The surface this binder covers is a mostly helical face of a four helix bundle protein from Gemmatimonadota, where hydrophobic side chains lie among arginines and a lysine. The binder is an antibody Fv.

Target: MPNNPKNLMVLARARAFAVELHRAVDRRERLLGRASPGLRNQMLRASMSIPLNIAEGAGKDTRAEFAQFVGHAIGSANEVEQQMLLAQALTLFDGEIDPLLDECREIRMMLYGLRKRLQSID

Starting design: VH: QVQLVQSGAEVKKPGSSVKVSCKASGGIFIYYGYHWVRQAPGQGLEWMGEIVLFWALLDYNQRFKGRVTITADESTSTAYMELSSLRSEDTAVYYCARTSVLSGEYKFDIWGQGTLVTVSS VL: DIVMTQTPLSLSVTPGQPASISCRSSQSLVDIDGDLRLHWYLQKPGQSPQLLIYEASNRASGVPDRFSGSGSGTDFTLKISRVEAEDVGVYYCMQIKKLPYTFGQGTKLEIK

Backbone model:
Amino acid sequence: MPNNPKNLMVLARARAFAVELHRAVDRRERLLGRASPGLRNQMLRASMSIPLNIAEGAGKDTRAEFAQFVGHAIGSANEVEQQMLLAQALTLFDGEIDPLLDECREIRMMLYGLRKRLQSID
Amino acid sequence: QVQLVQSGAEVKKPGSSVKVSCKASGGIFIYYGYHWVRQAPGQGLEWMGEIVLFWALLDYNQRFKGRVTITADESTSTAYMELSSLRSEDTAVYYCARTSVLSGEYKFDIWGQGTLVTVSS
Amino acid sequence: DIVMTQTPLSLSVTPGQPASISCRSSQSLVDIDGDLRLHWYLQKPGQSPQLLIYEASNRASGVPDRFSGSGSGTDFTLKISRVEAEDVGVYYCMQIKKLPYTFGQGTKLEIK
Repeated sequence: MPNNPKNLMVLARARAFAVELHRAVDRRERLLGRASPGLRNQMLRASMSIPLNIAEGAGKDTRAEFAQFVGHAIGSANEVEQQMLLAQALTLFDGEIDPLLDECREIRMMLYGLRKRLQSID
Repeated sequence: QVQLVQSGAEVKKPGSSVKVSCKASGGIFIYYGYHWVRQAPGQGLEWMGEIVLFWALLDYNQRFKGRVTITADESTSTAYMELSSLRSEDTAVYYCARTSVLSGEYKFDIWGQGTLVTVSS
Repeated sequence: DIVMTQTPLSLSVTPGQPASISCRSSQSLVDIDGDLRLHWYLQKPGQSPQLLIYEASNRASGVPDRFSGSGSGTDFTLKISRVEAEDVGVYYCMQIKKLPYTFGQGTKLEIK
């Protein structure tokens, strides 16, 4: 079975996470969009960067290049995790955000494992 | 319970092929990588290759250079290894083993029972 | 390929006495994150291999604390503080840093 970005399940999970976070933010537009529009925009941008970096890396010619973009995706996952924690601490979200935090952390662990595997140099 | 159940022993002639199956139970099939390791009689362990559907990765030990094909069927939760152009030195017990995609440890914590493949004229 | 060399290749131990098995790699097994990419397996007579120690020093679930692993870089050691009859078998180290993954030759442990 050849390596194919369309079959990359971690990409599909990262894309679904970004969509679900976007929907959660839309449900809180009165609070988040009015009280902290900069945080809102940064959360959405960082969440979208996770799947976009995975997709760009999967299109590269080498596993070393792919691993580099997986590293960027890990960085975006770290960023959006902190932004979600900040929004929660500012009471701009309630317990609804906890499943999104869990998913973000799981995606990061999957990307971490993938990067180690890509760096095993074929 | 989590386990890997392999197909039964096979006797093959030189030049033929063998395909060993490894059926997984417990857990979600695609979240694991499936590895093949063989052991010739009285000898050590030799890694043959790996398939990880979740990451769309497939890697072979180049020592087998085009003779090994590893596949997996998610619908039946079964991994396969096919070895072609068999020689007498391919007589071995063939094991499947798994790793989790949820950690970078890549430990083989679950092994199949092994499949003896005997190659003789 | 990373070559894994085990010593001794066999040892015979009186029950209750300690045992020590060395594994040396031809290249460092420290990865980019600082993790030690070395595992230990035991293959008891007539059985499949089973995981004992992962990442050089962590005991797998269900492994008694008389087993311990240590090492760094290229030199790794598996120790059994008090050998029991159930510990009989062949011990393998395995590197998982670089493809193809490779095993040591094995160390056969027997009871006197």

Binder residues carry H: for the heavy chain or L: for the light, and target residues have no prefix. Numbering is sequential along each chain. All structures and binding outcomes here are computed, and none has been tested by experiment.

## H:I30K, H:D59Q and L:R37W

Q: H:I30 rests on M9, H:D59 forms salt bridges with R63 and R117, and L:R37 sits near K116. Do H:I30K, H:D59Q and L:R37W together impair binding?

A: Yes, predicted binding is severely impaired, and the variant has no reliable pose. Losing the aspartate's charge may contribute, but the three effects cannot be separated here.

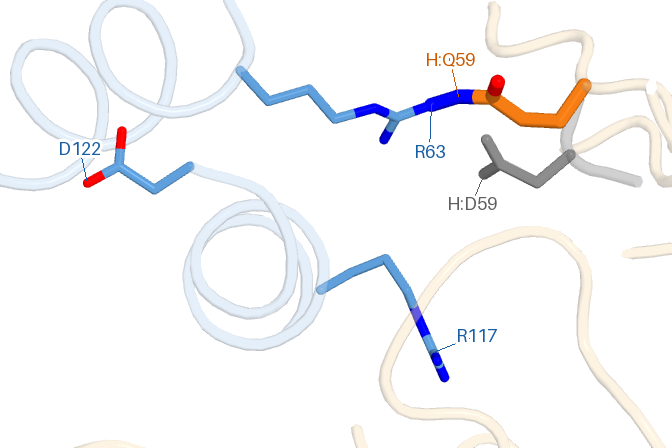
H:D59Q beside R63, R117 and D122, with the old side chain gray, the new one orange and target residues blue. Throughout, dashed lines are the polar contacts of just the one model drawn; the text follows the consensus of the predictions, so the two can differ.

## L:D35G

Q: L:D35, in CDR-L1, makes a salt bridge with K116. After L:D35G, how well does the design bind?

A: Probably far less well, as the prediction cannot settle on a bound position. Glycine removes the charge and may also loosen the loop.

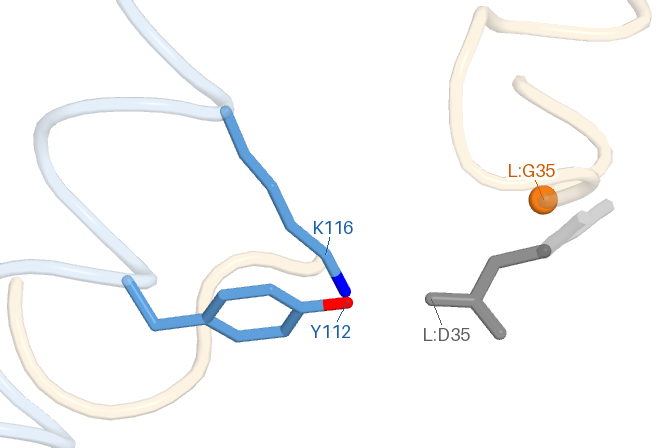
L:D35G with Y112 and K116.

## H:L57F

Q: H:L57, in CDR-H2, lies against R117. How does H:L57F affect the favourability of binding?

A: It is predicted to be essentially unaffected. The ring also reaches P2, L114 and L118, so there seems to be room for bulk but little reward. Leucine stays.

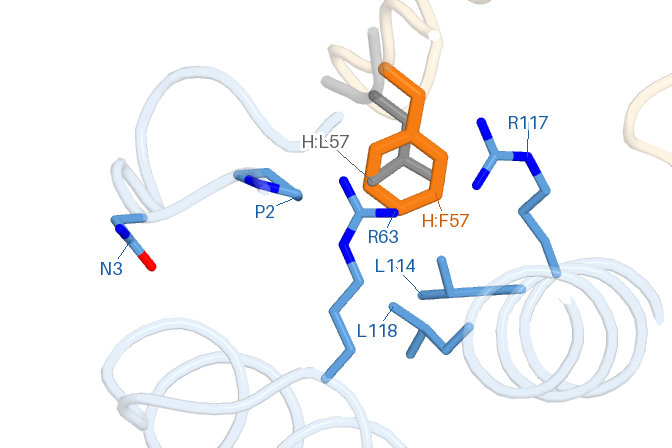
H:L57F among P2, L114, R117 and L118.

## H:L53P

Q: H:L53, in CDR-H2, only grazes N7. Does binding rise after H:L53P?

A: No, computed binding stays about flat. Proline grazes N7 too, suggesting that this side chain contributes little, and the mutation is not kept.

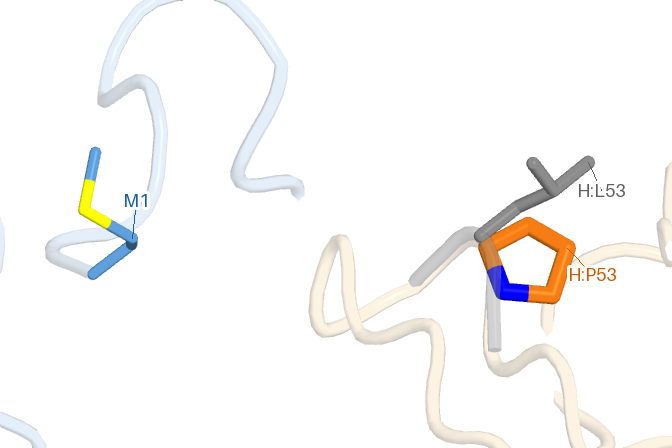
H:L53P with M1.

## H:Y31W, L:D33E and L:L99Q

Q: H:Y31 hydrogen-bonds to R13 and touches M110. L:D33 bonds to Y112 and pairs with R115 and K116, while L:L99 shares a backbone hydrogen bond with S120. How does binding shift, if at all, with H:Y31W, L:D33E and L:L99Q?

A: The prediction shifts sharply downward. With no trustworthy complex to inspect, no single mutation can be blamed.

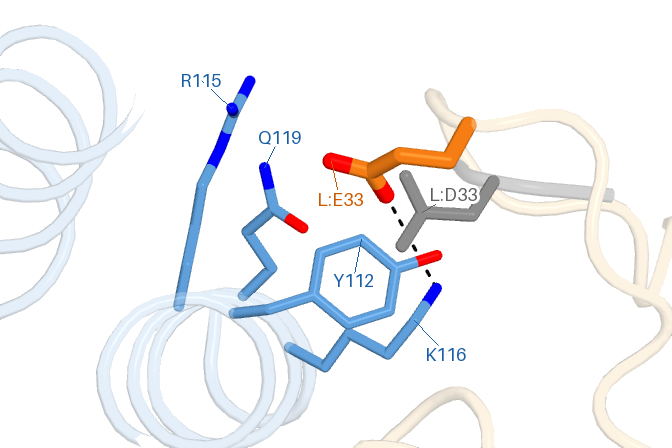
L:D33E with Y112, R115, K116 and Q119.

## H:Y31M

Q: H:Y31, in CDR-H1, contacts both R13 and M110. Does H:Y31M impair binding?

A: No, predicted binding is left largely intact. Methionine keeps the M110 contact but gives up the R13 hydrogen bond, which is either dispensable or offset by a new one between L:D35 and Y112. Tyrosine is retained.

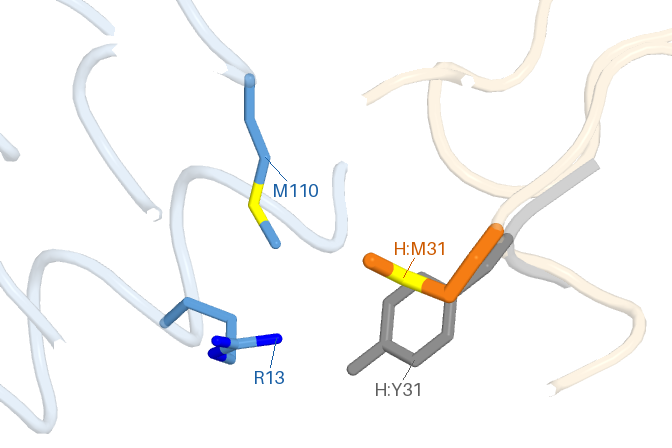
H:Y31M beside R13 and M110.

## H:L102I

Q: H:L102, in CDR-H3, leans on E106 and M110. After H:L102I, how well does the design bind?

A: Probably about as well, by the prediction, so leucine stays. Isoleucine touches M110 but leaves E106, suggesting that a nonpolar contact with this glutamate is worth little.

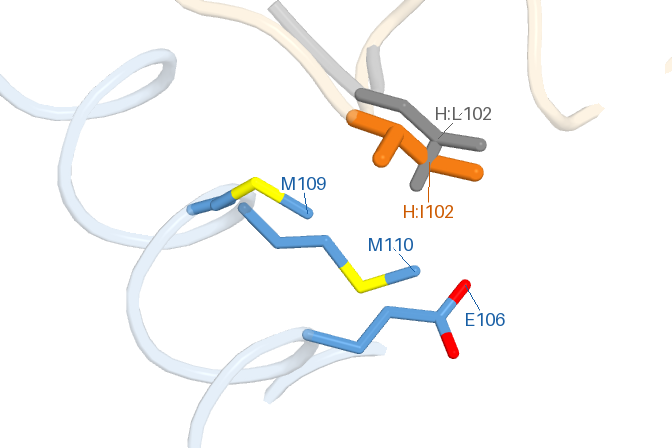
H:L102I with E106, M109 and M110.

## H:W55I

Q: H:W55, in CDR-H2, covers G113, L114 and R117. How does H:W55I affect the favourability of binding?

A: Computed favourability goes down steeply, and no dependable pose emerges. A broad ring probably fills the space over the target's glycine in a way that a short, branched side chain cannot.

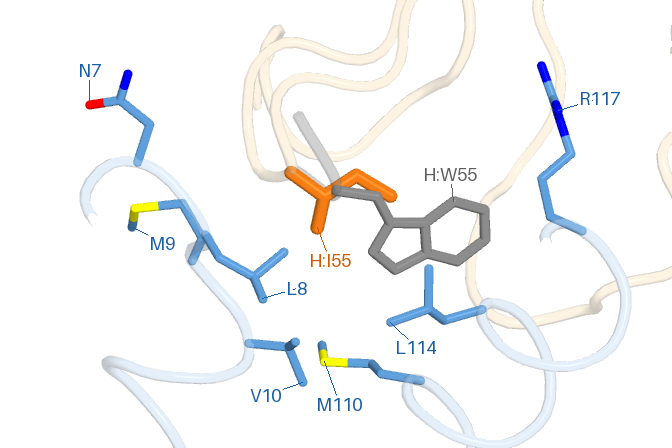
H:W55I laid onto the earlier design's pose, with V10, M110, L114 and R117.

## L:R37W

Q: L:R37, in CDR-L1, holds its positive charge close to that of K116. Does binding rise after L:R37W alone?

A: No, predicted binding falls a long way and the binder's placement becomes uncertain. Any relief of repulsion seems outweighed, perhaps because tryptophan crowds the aspartates around K116. This mutation alone could account for the first variant's result.

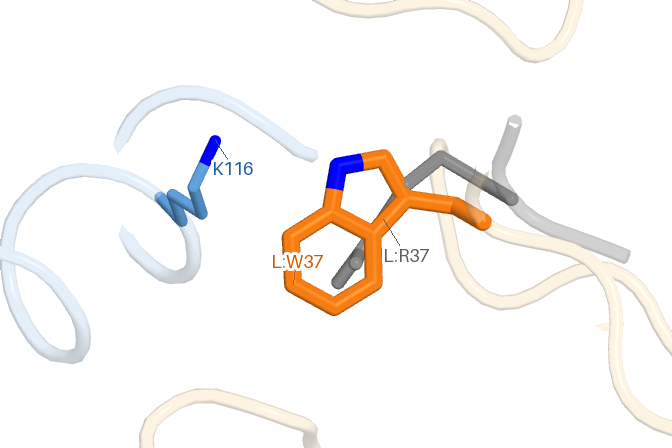
L:R37W next to K116.

## H:L102K

Q: H:L102 offers only a nonpolar surface to E106 and M110. How does binding shift, if at all, with H:L102K?

A: It is predicted to shift strongly upward, making this the best design so far. Lysine forms a salt bridge with E106 and still lies along M110. In CDR-H2, H:L53 gains contact with M9, and H:F54 and H:W55 with V10. Since isoleucine brings no gain here, the complementary charge is the likely cause.

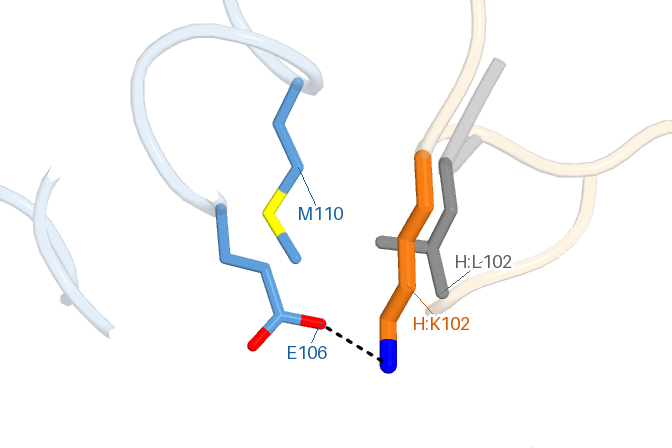
H:L102K with E106 and M110.

## H:I51L

Q: In the design now carrying H:K102, H:I51 of CDR-H2 has no lasting contact with the target. Does H:I51L impair binding?

A: No, modelled binding is about the same. Leucine makes no steady contact either, which probably explains the indifference, and it is not adopted.

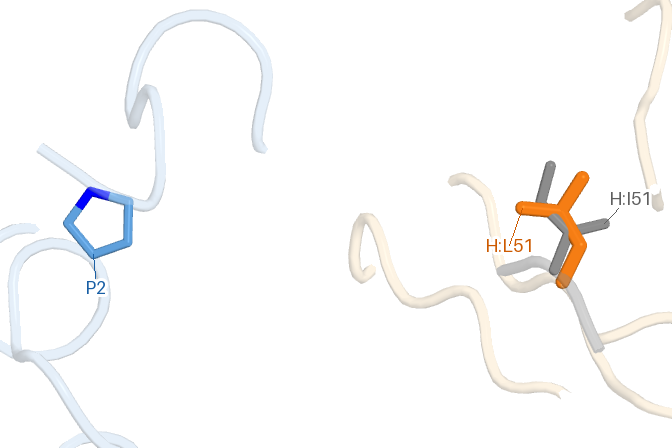
H:I51L with P2.

## H:W55F, H:G104S and L:I32S

Q: H:W55 now touches V10, G113, L114 and R117 and hydrogen-bonds to the M110 backbone. H:G104 skims Y112, G113 and K116, and L:I32 brushes Q119. After H:W55F, H:G104S and L:I32S, how well does the design bind?

A: It is expected to bind better, and all three mutations are carried forward. Phenylalanine covers much the same patch, H:S104 settles against Y112 and K116, and L:S32 still only brushes Q119. R117 loses its salt bridge to H:D59 but gains contact with H:V52 and a hydrogen bond to H:T99. A closer fit along the helix may explain the gain, though the credit belongs to the set.

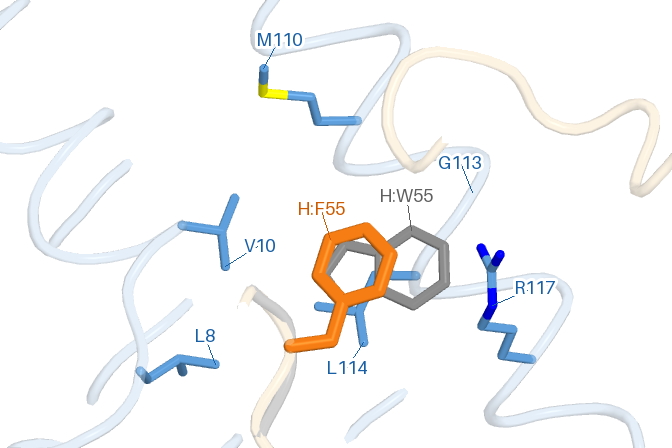
H:W55F among V10, M110, G113, L114 and R117.

## H:L58D, H:V101H and L:S32R

Q: H:L58 lightly touches R63, H:V101 skims M109, M110 and R117, and L:S32 brushes Q119. How do H:L58D, H:V101H and L:S32R affect the favourability of binding?

A: Predicted favourability drops far below that of the best design so far. H:D58 and H:H101 make only faint contact, while L:R32 lies against Q119. The salt bridge from H:D59 to R117 returns, but H:F55 leaves R117, H:F54 loses its backbone bond to V10, and H:Y31 loses R13. The heavy chain may be seated less well, though which mutation is responsible is unclear.

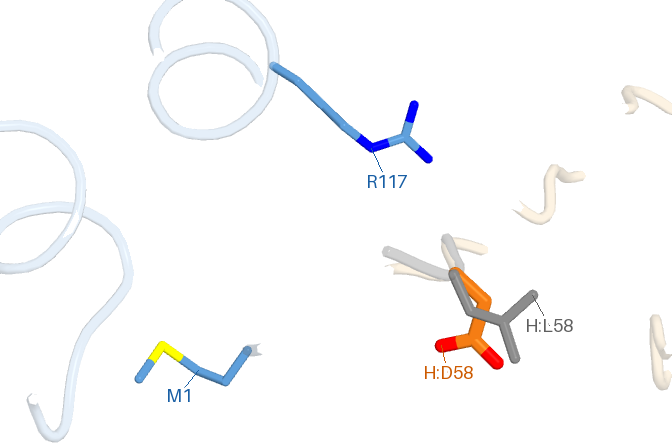
H:L58D with M1 and R117.

## H:Y106Q

Q: H:Y106, in CDR-H3, rests against R117. Does binding rise after H:Y106Q?

A: Yes, predicted binding rises, and this becomes the best design so far. Glutamine keeps the R117 contact, although H:T99 loses its bond there. L:K98 gains a hydrogen bond to the Q119 backbone and contact with S120, and L:D33 presses on Y112. The slimmer side chain may let the light chain sit closer.

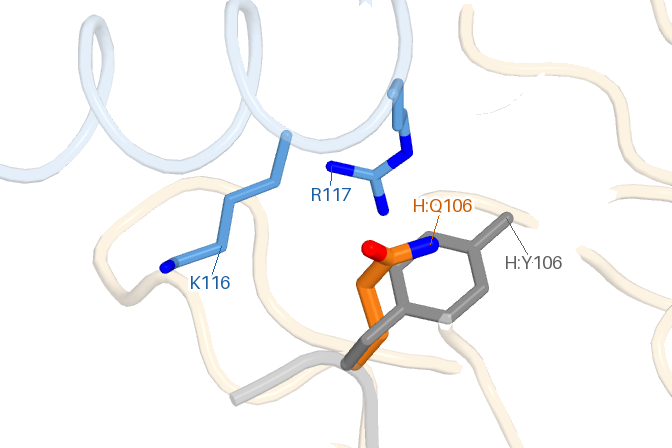
H:Y106Q beside K116 and R117.

## H:F55L

Q: H:F55 spans V10, M110, G113, L114 and R117. How does binding shift, if at all, with H:F55L?

A: Computed binding shifts downward, so phenylalanine stays. Leucine reaches only V10 and L114, and new contacts made by its loop neighbours do not compensate. As with isoleucine, an aliphatic side chain seems a poor substitute for a flat ring.

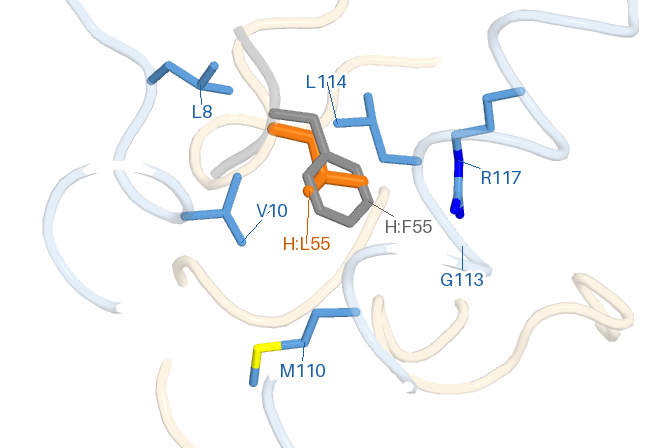
H:F55L among V10, M110, G113, L114 and R117.

## L:K97R

Q: L:K97, in CDR-L3, scarcely reaches S120. Does L:K97R impair binding?

A: No, binding is predicted to stay about intact. Arginine keeps the charge and the same marginal contact, so the target probably meets little difference. Lysine remains.

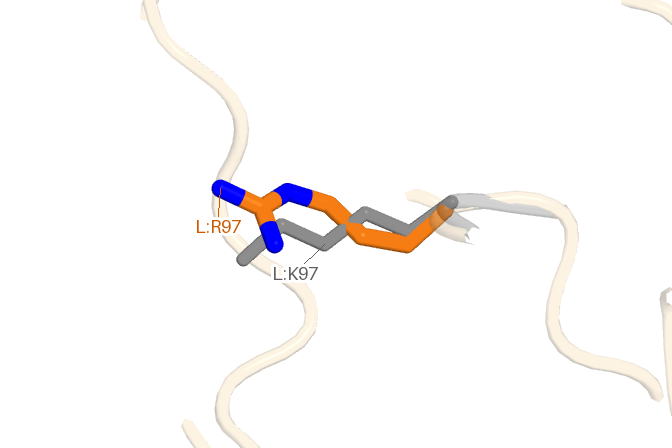
L:K97R, with no target residue near enough to draw.

## The resulting design

The best design overall carries H:W55F, H:L102K, H:G104S, H:Y106Q and L:I32S. It is predicted to bind far better than the start, through a confidently modelled interface.

Final design: VH: QVQLVQSGAEVKKPGSSVKVSCKASGGIFIYYGYHWVRQAPGQGLEWMGEIVLFFALLDYNQRFKGRVTITADESTSTAYMELSSLRSEDTAVYYCARTSVKSSEQKFDIWGQGTLVTVSS VL: DIVMTQTPLSLSVTPGQPASISCRSSQSLVDSDGDLRLHWYLQKPGQSPQLLIYEASNRASGVPDRFSGSGSGTDFTLKISRVEAEDVGVYYCMQIKKLPYTFGQGTKLEIK

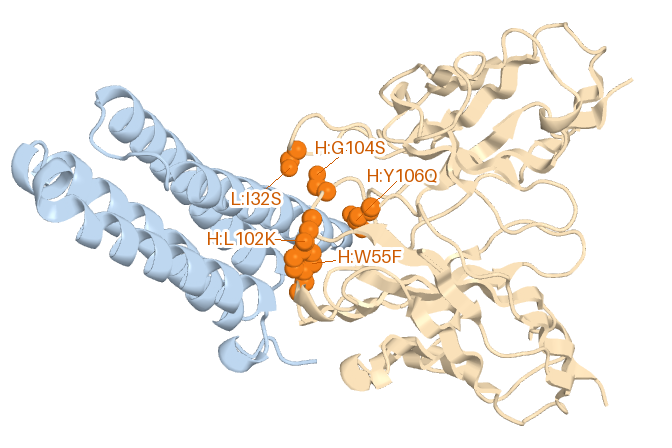
The whole final complex, with the target pale blue, the binder pale orange and the side chains that differ from the start as orange spheres.

## What this target wants

The predictions favour a hydrophobic centre flanked by complementary charges. At the centre, an aromatic ring at H:55 covers G113 and L114, while H:F54 lies against M9 and V10 and bonds to their backbone. On the flanks, lysine at H:102 pairs with E106, H:E50 pairs with R117, and aspartates at L:31, L:33 and L:35 surround K116. Glutamine is favoured over tyrosine at H:106, while the serines at H:104 and L:32 are supported only as part of a set.

The predictions argue against an aliphatic residue at H:55, glycine at L:35 and tryptophan at L:37. Extra bulk at H:57 and conservative swaps at the margins bring no expected gain.